A binder to this site on a bacterial Zn-ribbon domain-containing OB-fold protein faces a mixed chemical problem: the surface is mostly β-strand, with polar backbone groups, aromatic rings and charged side chains close together. All structures and outcomes below were computed, and none was confirmed by experiment.

Target sequence: MTTTEAVRPLLPVIEPNDGHPYVAGSRCKACGHTYVGTRDVCAKCTARDAMEHVQLAETGKVWAWTVVHRSFPGVATPFVDVIVDLDDGAHIKGTLVDVEPDAVTPDMPVRMVFREVIPAGADKPYLTYLFVPAQGAAA

Starting 64-residue minibinder: QFTMRFIFDLADGDYIEVTAHMSKAPSPDMSDDDKEKMMELFGMVFEQAAPYEVVKLHITAREN

Predicted complex (target, then binder):
């Protein structure tokens, strides 16, 4: 077996997990609220020492979105960023792809996918997550 | 649905255009979570202009 350089996560909250990546979150054991990333105090109920590490849900619904219609040359437009209410109660921002910007709707079901990207100015791929329209909804 | 359109006029004469959409219009009785998400939405919009020198910002809003 040849070990190559592991693809670095683009964001600290992304855990590579040996090829089974997830987004790290925190759940308050006192009130049940779930947050992206690590925190010591629950923002909802102010409990301390009650936060547990979790893997965030990877499905949710669009709460809000932006469409970037015009940006500088070298930036492909339009593109869609979203705020997603994940099924576990956390909310998270990300890029929504594989959808026409005009087709995005409130509460549109979406799912998280992990992709390797090469950011502008970088010479290596990084691991990130994107959202896509949910698939496999019963017809 | 509540929509805002942002036009960022840049010092070099170019511009950036972003629309932002929420499922419901802001109201005084929004939950703290919804307020946090709304502030994050504005952050996402302004991040698009952050690398540039903005000389004027135009905002229009629509509610349906």
């Amino acid at each position: 077996m040849t070990t190559t350089e592991a693809v670095r996560p683009l964001l600290p909250v992304i855990e590579p997990n040996d090829g089974h990546p997830y987004v790290a979150g925190s759940r308050c054991k006192a009130c049940g609220h779930t947050y992206v990333g690590t925190r010591d105090v629950c923002a909802k109920c102010t409990a301390r020492d009650a936060m547990e590490h979790v893997q965030l849900a990877e499905t949710g619904k669009v709460w809000a979105w932006t469409v970037v219609h015009r940006s500088f040359p070298g930036v492909a437009t339009p593109f869609v960023d979203v705020i997603v209410d994940l099924d576990d109660g956390a909310h998270i921002k990300g890029t929504l792809v594989d959808v026409e910007p005009d087709a995005v709707t409130p509460d549109m079901p979406v799912r998280m996918v992990f992709r390797e990207v090469i950011p502008a100015g970088a010479d290596k791929p990084y691991l990130t997550y994107l959202f896509v329209p949910a698939q496999g909804a019963a017809a | 649905q509540f929509t805002m359109r942002f036009i960022f006029d840049l010092a070099d004469g170019d511009y950036i255009e972003v629309t932002a959409h929420m499922s419901k219009a802001p109201s005084p009785d929004m939950s703290d979570d919804d307020k946090e998400k709304m502030m994050e939405l504005f952050g996402m919009v302004f991040e698009q202009a952050a690398p540039y020198e903005v000389v004027k910002l135009h905002i229009t809003a629509r509610e349906n």

In round 1, the Ile16→Tyr + His21→Leu variant showed reduced predicted binding relative to the start, which remained the current lead. On the binder's second strand, Tyr16 rested against target Arg70, while Leu21 kept histidine's backbone pairing and packing with target Trp65. These contacts did not explain the decline.

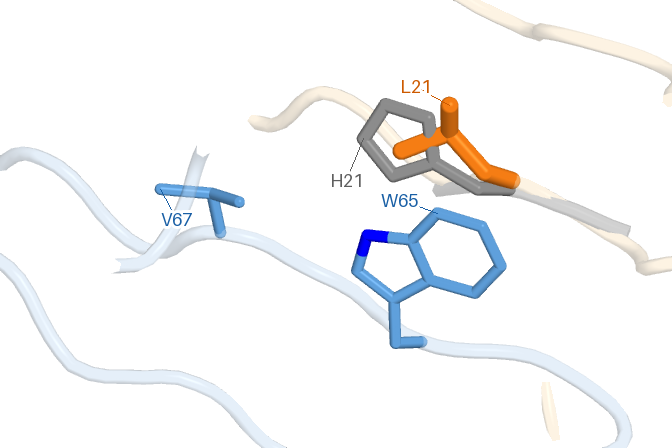
His21→Leu beside target Trp65 and Val67, with the old side chain gray, the new one orange and target residues blue. Each close-up shows one of several predicted models, with close polar atoms joined by dashes; the discussion ignores those that don't recur across predictions.

In round 2, Glu17→Arg + Leu41→Ala was likely on par with the current lead. Strand position 17 lost its backbone hydrogen bonds to target His69 and Arg70, and helix position 41 drew back from target Ala64. New contacts, including binder Met38 against target Trp63, may have compensated.

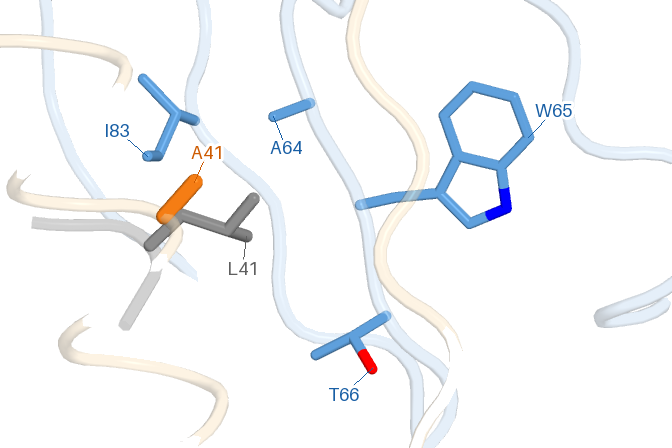
Leu41→Ala near target Ala64 and Ile83.

For round 3, Glu17→Val + Ala20→Pro + His21→Ile, the prediction was weakened binding. Val17 kept its backbone bond to target His69 but lost that to Arg70, while Ile21 still paired with target Trp65. Proline lacks an amide hydrogen and may have disturbed the second strand, although its effect was not isolated.

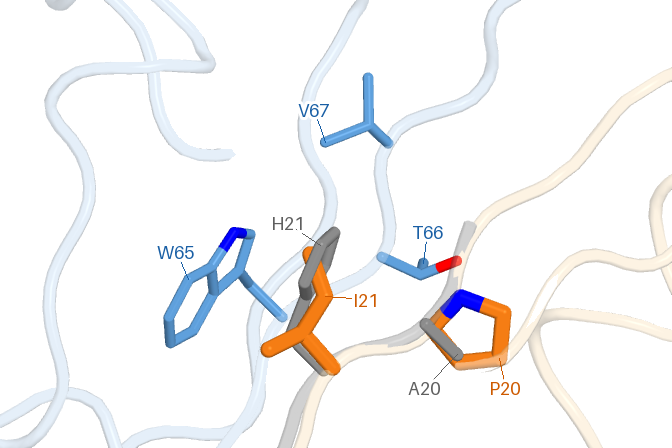
His21→Ile and Ala20→Pro along target Trp65, Thr66 and Val67.

For the Asp12→Ser + Lys24→Met + Tyr52→Phe variant of round 4, computed affinity improved, and it became the current lead. Of these loop residues, only Phe52 steadily touched the target, lying against its Phe72 as tyrosine had. Elsewhere, binder Met30 reached target Trp63 and binder Met44 reached target Thr66. No single replacement could be credited.

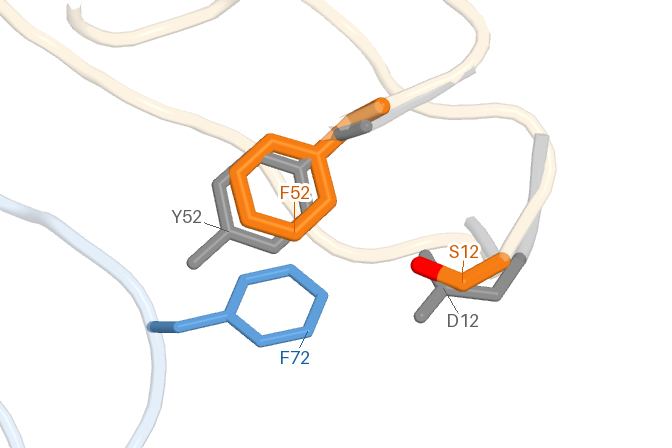
Tyr52→Phe and Asp12→Ser with target Phe72.

In round 5, Val18→Leu + Thr19→Leu was predicted to make the design bind worse. Binder Thr19 had paired with the backbone of target Val67 and hydrogen-bonded to target His69. The binder shifted, with Leu19 pairing with target His69 and Arg70 and Leu18 reaching target Phe72, which suggested that the strand had slipped out of its preferred register.

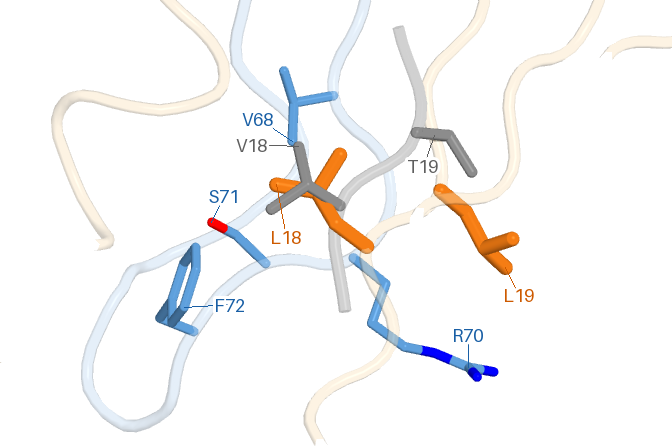
Thr19→Leu and Val18→Leu near target Val68, Arg70 and Phe72, with the old binder laid onto the new pose.

In round 6, Ser12→Asp + Glu40→Leu reduced modelled affinity. Loop position 12 still made no lasting contact. On the helix, Leu40 retained target Ile83 but lost target Lys93, whose positive charge plausibly suited glutamate better. Binder Glu17 also let go of target His69.

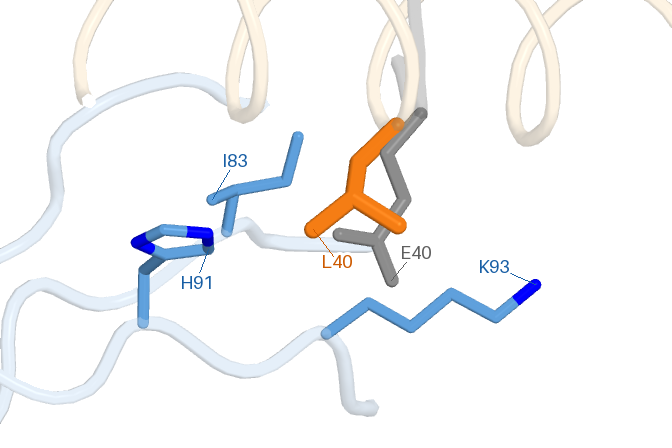
Glu40→Leu near target Ile83, His91 and Lys93.

The Leu10→Trp + Val18→Tyr + Met30→Trp variant of round 7 showed greatly reduced predicted binding. On the first strand, Trp10 gave up leucine's contact with target Phe72. Tyr18 and Trp30 kept their predecessors' partners, but binder Asp34 left target Trp63. The large rings may have been too much to accommodate together.

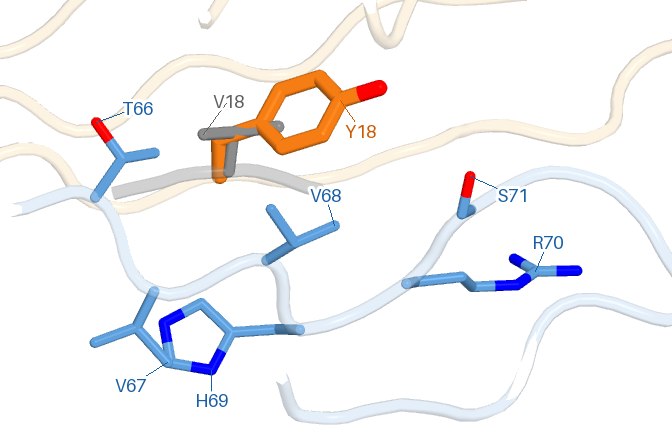
Val18→Tyr beside target Thr66 and Val68.

In round 8, Tyr15→Val + His21→Phe was expected to match the current lead. Val15 lost tyrosine's hold on target Arg70, and the salt bridge from binder Asp14 to that arginine disappeared, suggesting some tolerance at this end of the strand. Phe21 preserved the backbone pairing and packing with target Trp65.

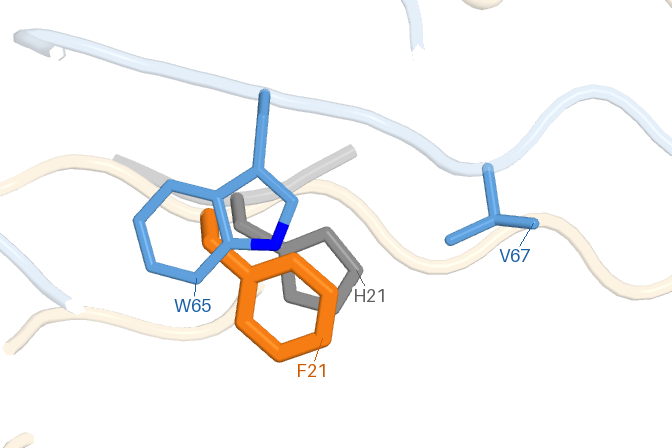
His21→Phe beside target Trp65 and Val67.

For round 9, Ala11→Pro + Leu57→Val, the prediction was unchanged binding. Neither position, in a loop and the third strand respectively, had a stable target contact before or after.

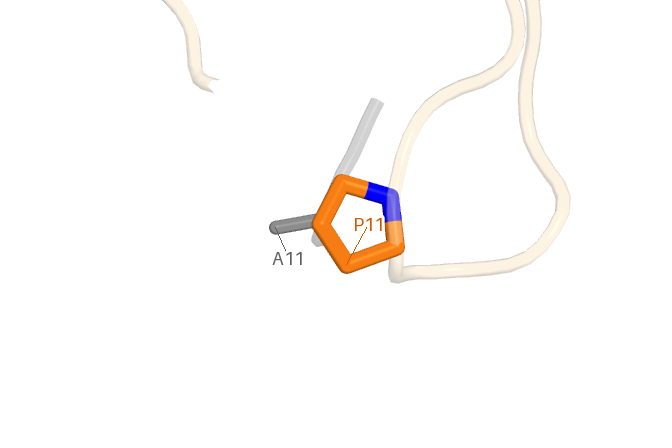
Ala11→Pro, with no target residue close enough to draw.

For the Glu36→Asp + Met44→Arg variant of round 10, computed affinity held steady. Helix position 36 still only grazed target His91. Arg44 traded methionine's packing against target Thr66 and Ile83 for a salt bridge to target Asp81, possibly an even exchange where nonpolar and charged surfaces meet.

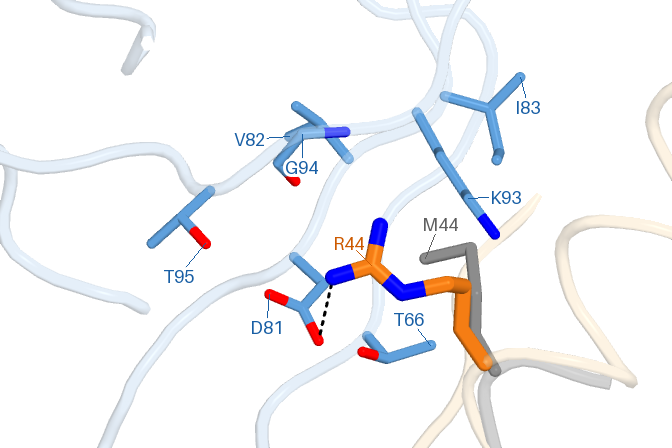
Met44→Arg among target Thr66, Asp81, Ile83 and Lys93.

In round 11, Gln1→Phe + Glu17→Asp + Met44→Phe was predicted to make the design bind worse. Phe1 added contact with target Pro106, and Asp17 kept the strand pairing. The rigid Phe44 ring, however, met target Val68 and abandoned target Ile83 and Lys93, while binder Met22 and Met30 left target Trp63. Either loss could have contributed.

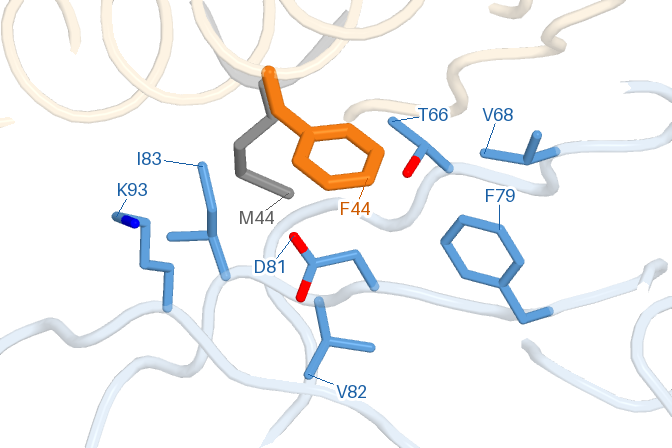
Met44→Phe among target Val68, Asp81, Ile83 and Lys93.

In round 12, Ala20→Val + Lys37→Met enhanced modelled affinity, and both replacements were carried forward. Val20, like alanine, only brushed target Trp65 and Thr66, but valine favors β-structure and may have steadied the strand. On the helix, Met37 kept lysine's packing against target Trp63, Ile83 and His91 while forfeiting the salt bridge to target Asp85.

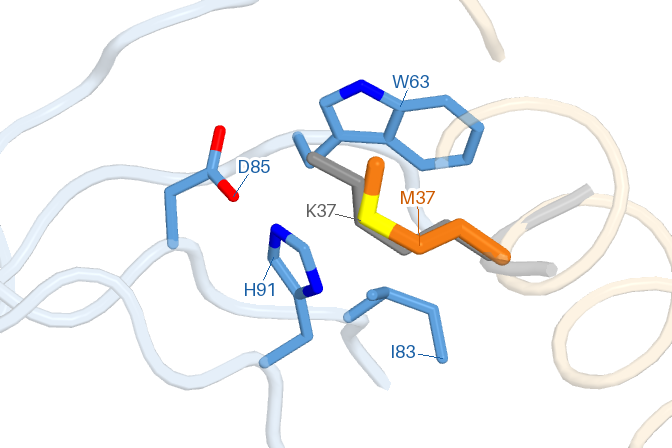
Lys37→Met among target Trp63, Ile83, Asp85 and His91.

The Ser23→Asp + Met37→Lys variant of round 13 showed improved predicted binding and became the current lead. Lysine offers both a hydrocarbon stem and a charged tip, and here it kept the packing and restored the bridge to target Asp85. Loop residue Asp23 stayed against target Pro106, close to the like charge of target Asp107. The bridge seemed the likelier benefit, though neither replacement was tested alone.

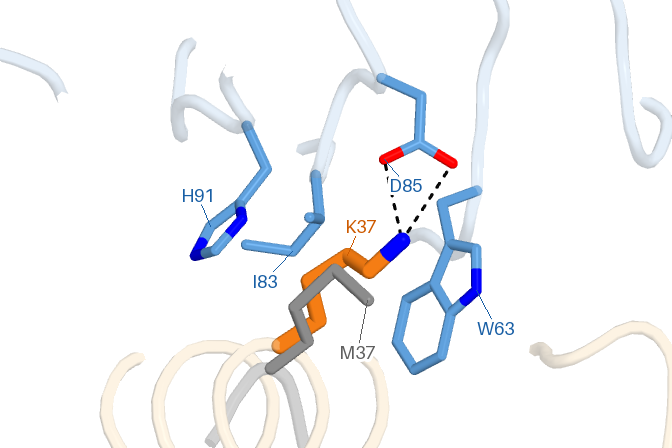
Met37→Lys among target Trp63, Ile83, Asp85 and His91.

In round 14, Thr19→Glu + Asp23→Pro was likely level with the current lead. Glu19 preserved both the backbone pairing with target Val67 and the hydrogen bond to target His69, consistent with a preference for a polar residue here. Pro23 leaned on target Trp63 instead of Pro106.

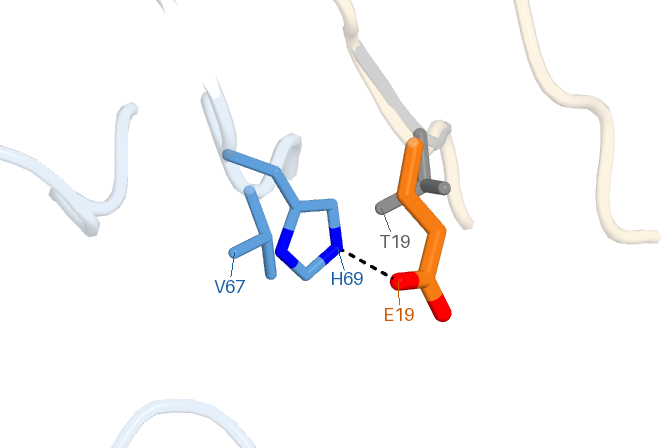
Thr19→Glu beside target Val67 and His69.

For round 15, Thr19→Ile + Asp34→Phe, the prediction was sharply weakened binding. Ile19, whose side chain cannot hydrogen-bond, lost target His69 and exchanged the pairing with target Val67 for a backbone bond to Thr66. Helix residue Phe34 stayed on target Trp63. The disrupted strand contacts echoed round 5, although the added ring may have shared the blame.

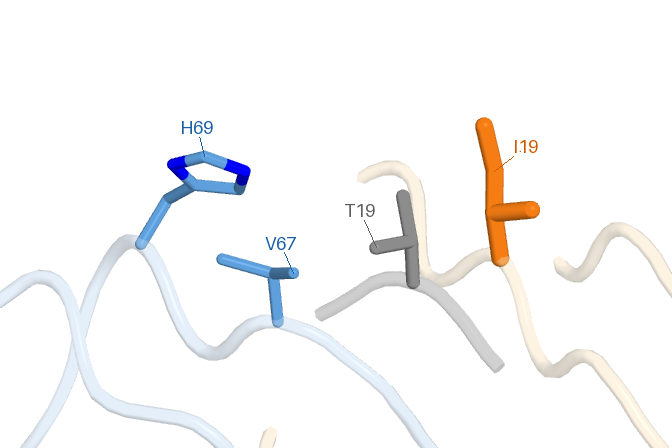
Thr19→Ile beside target Val67 and His69.

For the Ile16→Ser + Glu17→Ala + Glu36→Asp variant of round 16, computed affinity declined steeply. Previously, binder Glu17 had paired with target His69 and Arg70, and binder Glu36 had touched target His91. The variant could not be placed reliably, so its contacts offered no explanation.

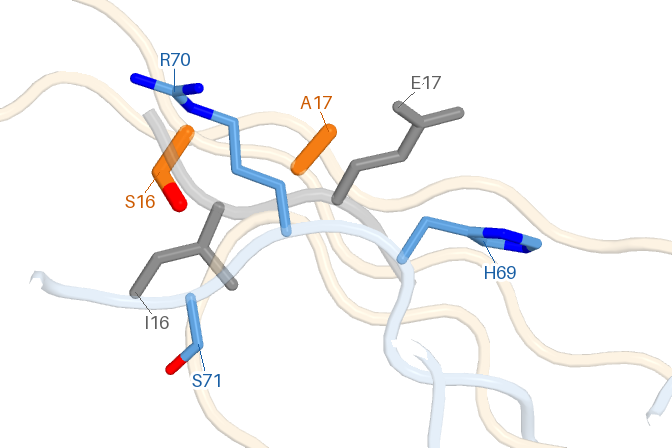
Glu17→Ala and Ile16→Ser near target His69, Arg70 and Ser71, with the variant laid onto the earlier design's pose.

In round 17, Asp33→Ser + Glu36→Gln + Met38→Ser was predicted to make the design bind no differently. Ser33 removed a negative charge near target Asp85, while Gln36 and Ser38 loosened the helix's contacts with target His91 and Trp63. Less repulsion may have offset less packing.

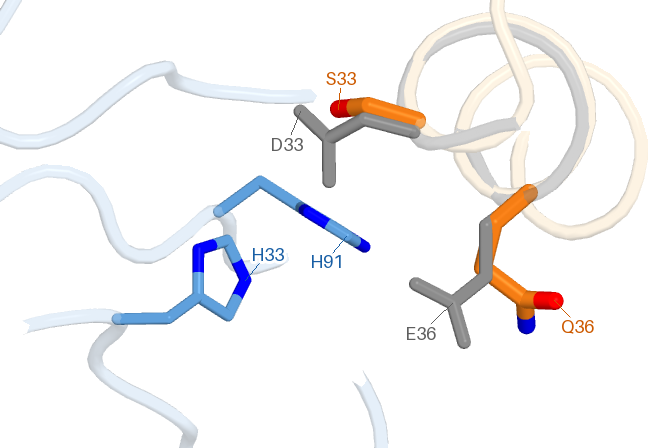
Asp33→Ser and Glu36→Gln near target His33 and His91.

In round 18, Glu17→Arg + Leu41→Met greatly reduced modelled affinity. Met41 kept leucine's partners, but the binder shifted, Arg17 lost the pairing with target His69 and Arg70, and binder Tyr15 and Val18 lost contacts too. The same arginine had been tolerated in round 2, so any cost apparently depended on the surrounding sequence.

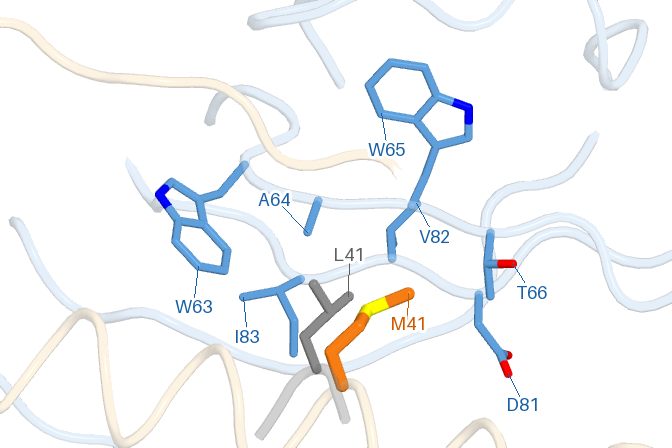
Leu41→Met among target Ala64, Trp65, Thr66 and Ile83.

The Lys37→Val + Val45→Ser variant of round 19 showed much weaker predicted binding. Val37 lost the bridge to target Asp85, but so had methionine in an improved design. Binder Met30 and Asp34 also left target Trp63, while position 45 still only skimmed target Thr66. A β-branched residue at 37 or a polar one at 45 may have unsettled the helix.

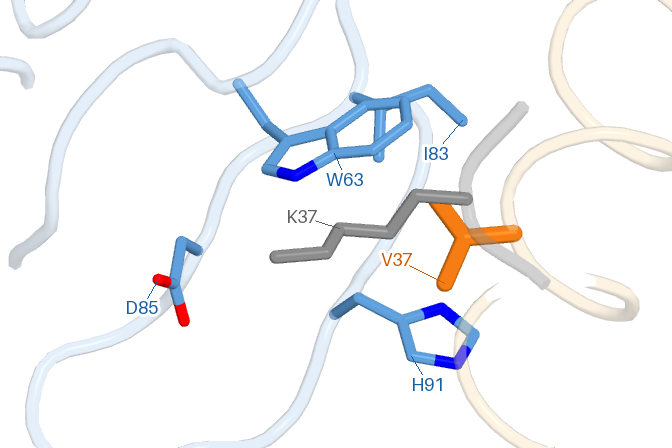
Lys37→Val among target Trp63, Ile83, Asp85 and His91.

The best design overall came from round 13 and was predicted to bind far better than the start. It carried Asp12→Ser + Ala20→Val + Ser23→Asp + Lys24→Met + Tyr52→Phe.

Final sequence: QFTMRFIFDLASGDYIEVTVHMDMAPSPDMSDDDKEKMMELFGMVFEQAAPFEVVKLHITAREN

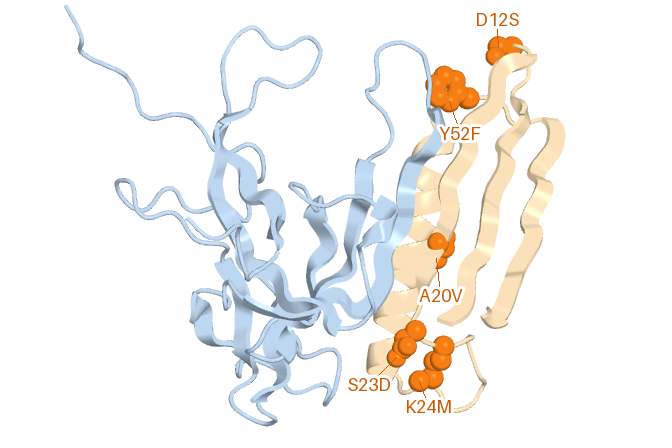
The final complex, with the target pale blue, the binder pale orange and side chains that differ from the start as orange spheres.

The predictions favored a binder strand whose backbone at positions 17, 19 and 21 paired with the target stretch from Trp65 to Arg70. Along it, they favored glutamate at 17, compact valines at 18 and 20, a polar side chain at 19 able to hydrogen-bond to target His69, and an aromatic ring at 21 against target Trp65. On the helix, the favored arrangement had Lys37 lying across target Trp63 and Ile83 to reach Asp85, Leu41 covering target Ala64, and a long, flexible methionine or arginine at 44 near target Asp81. Binder Phe52 met target Phe72.

Because replacements always came in groups, the cautions remained inferences. The predictions disfavored nonpolar residues at binder position 19, proline within the pairing strand, added bulk at 10, 18 and 30 together, a rigid ring at 44, and valine at 37 combined with serine at 45.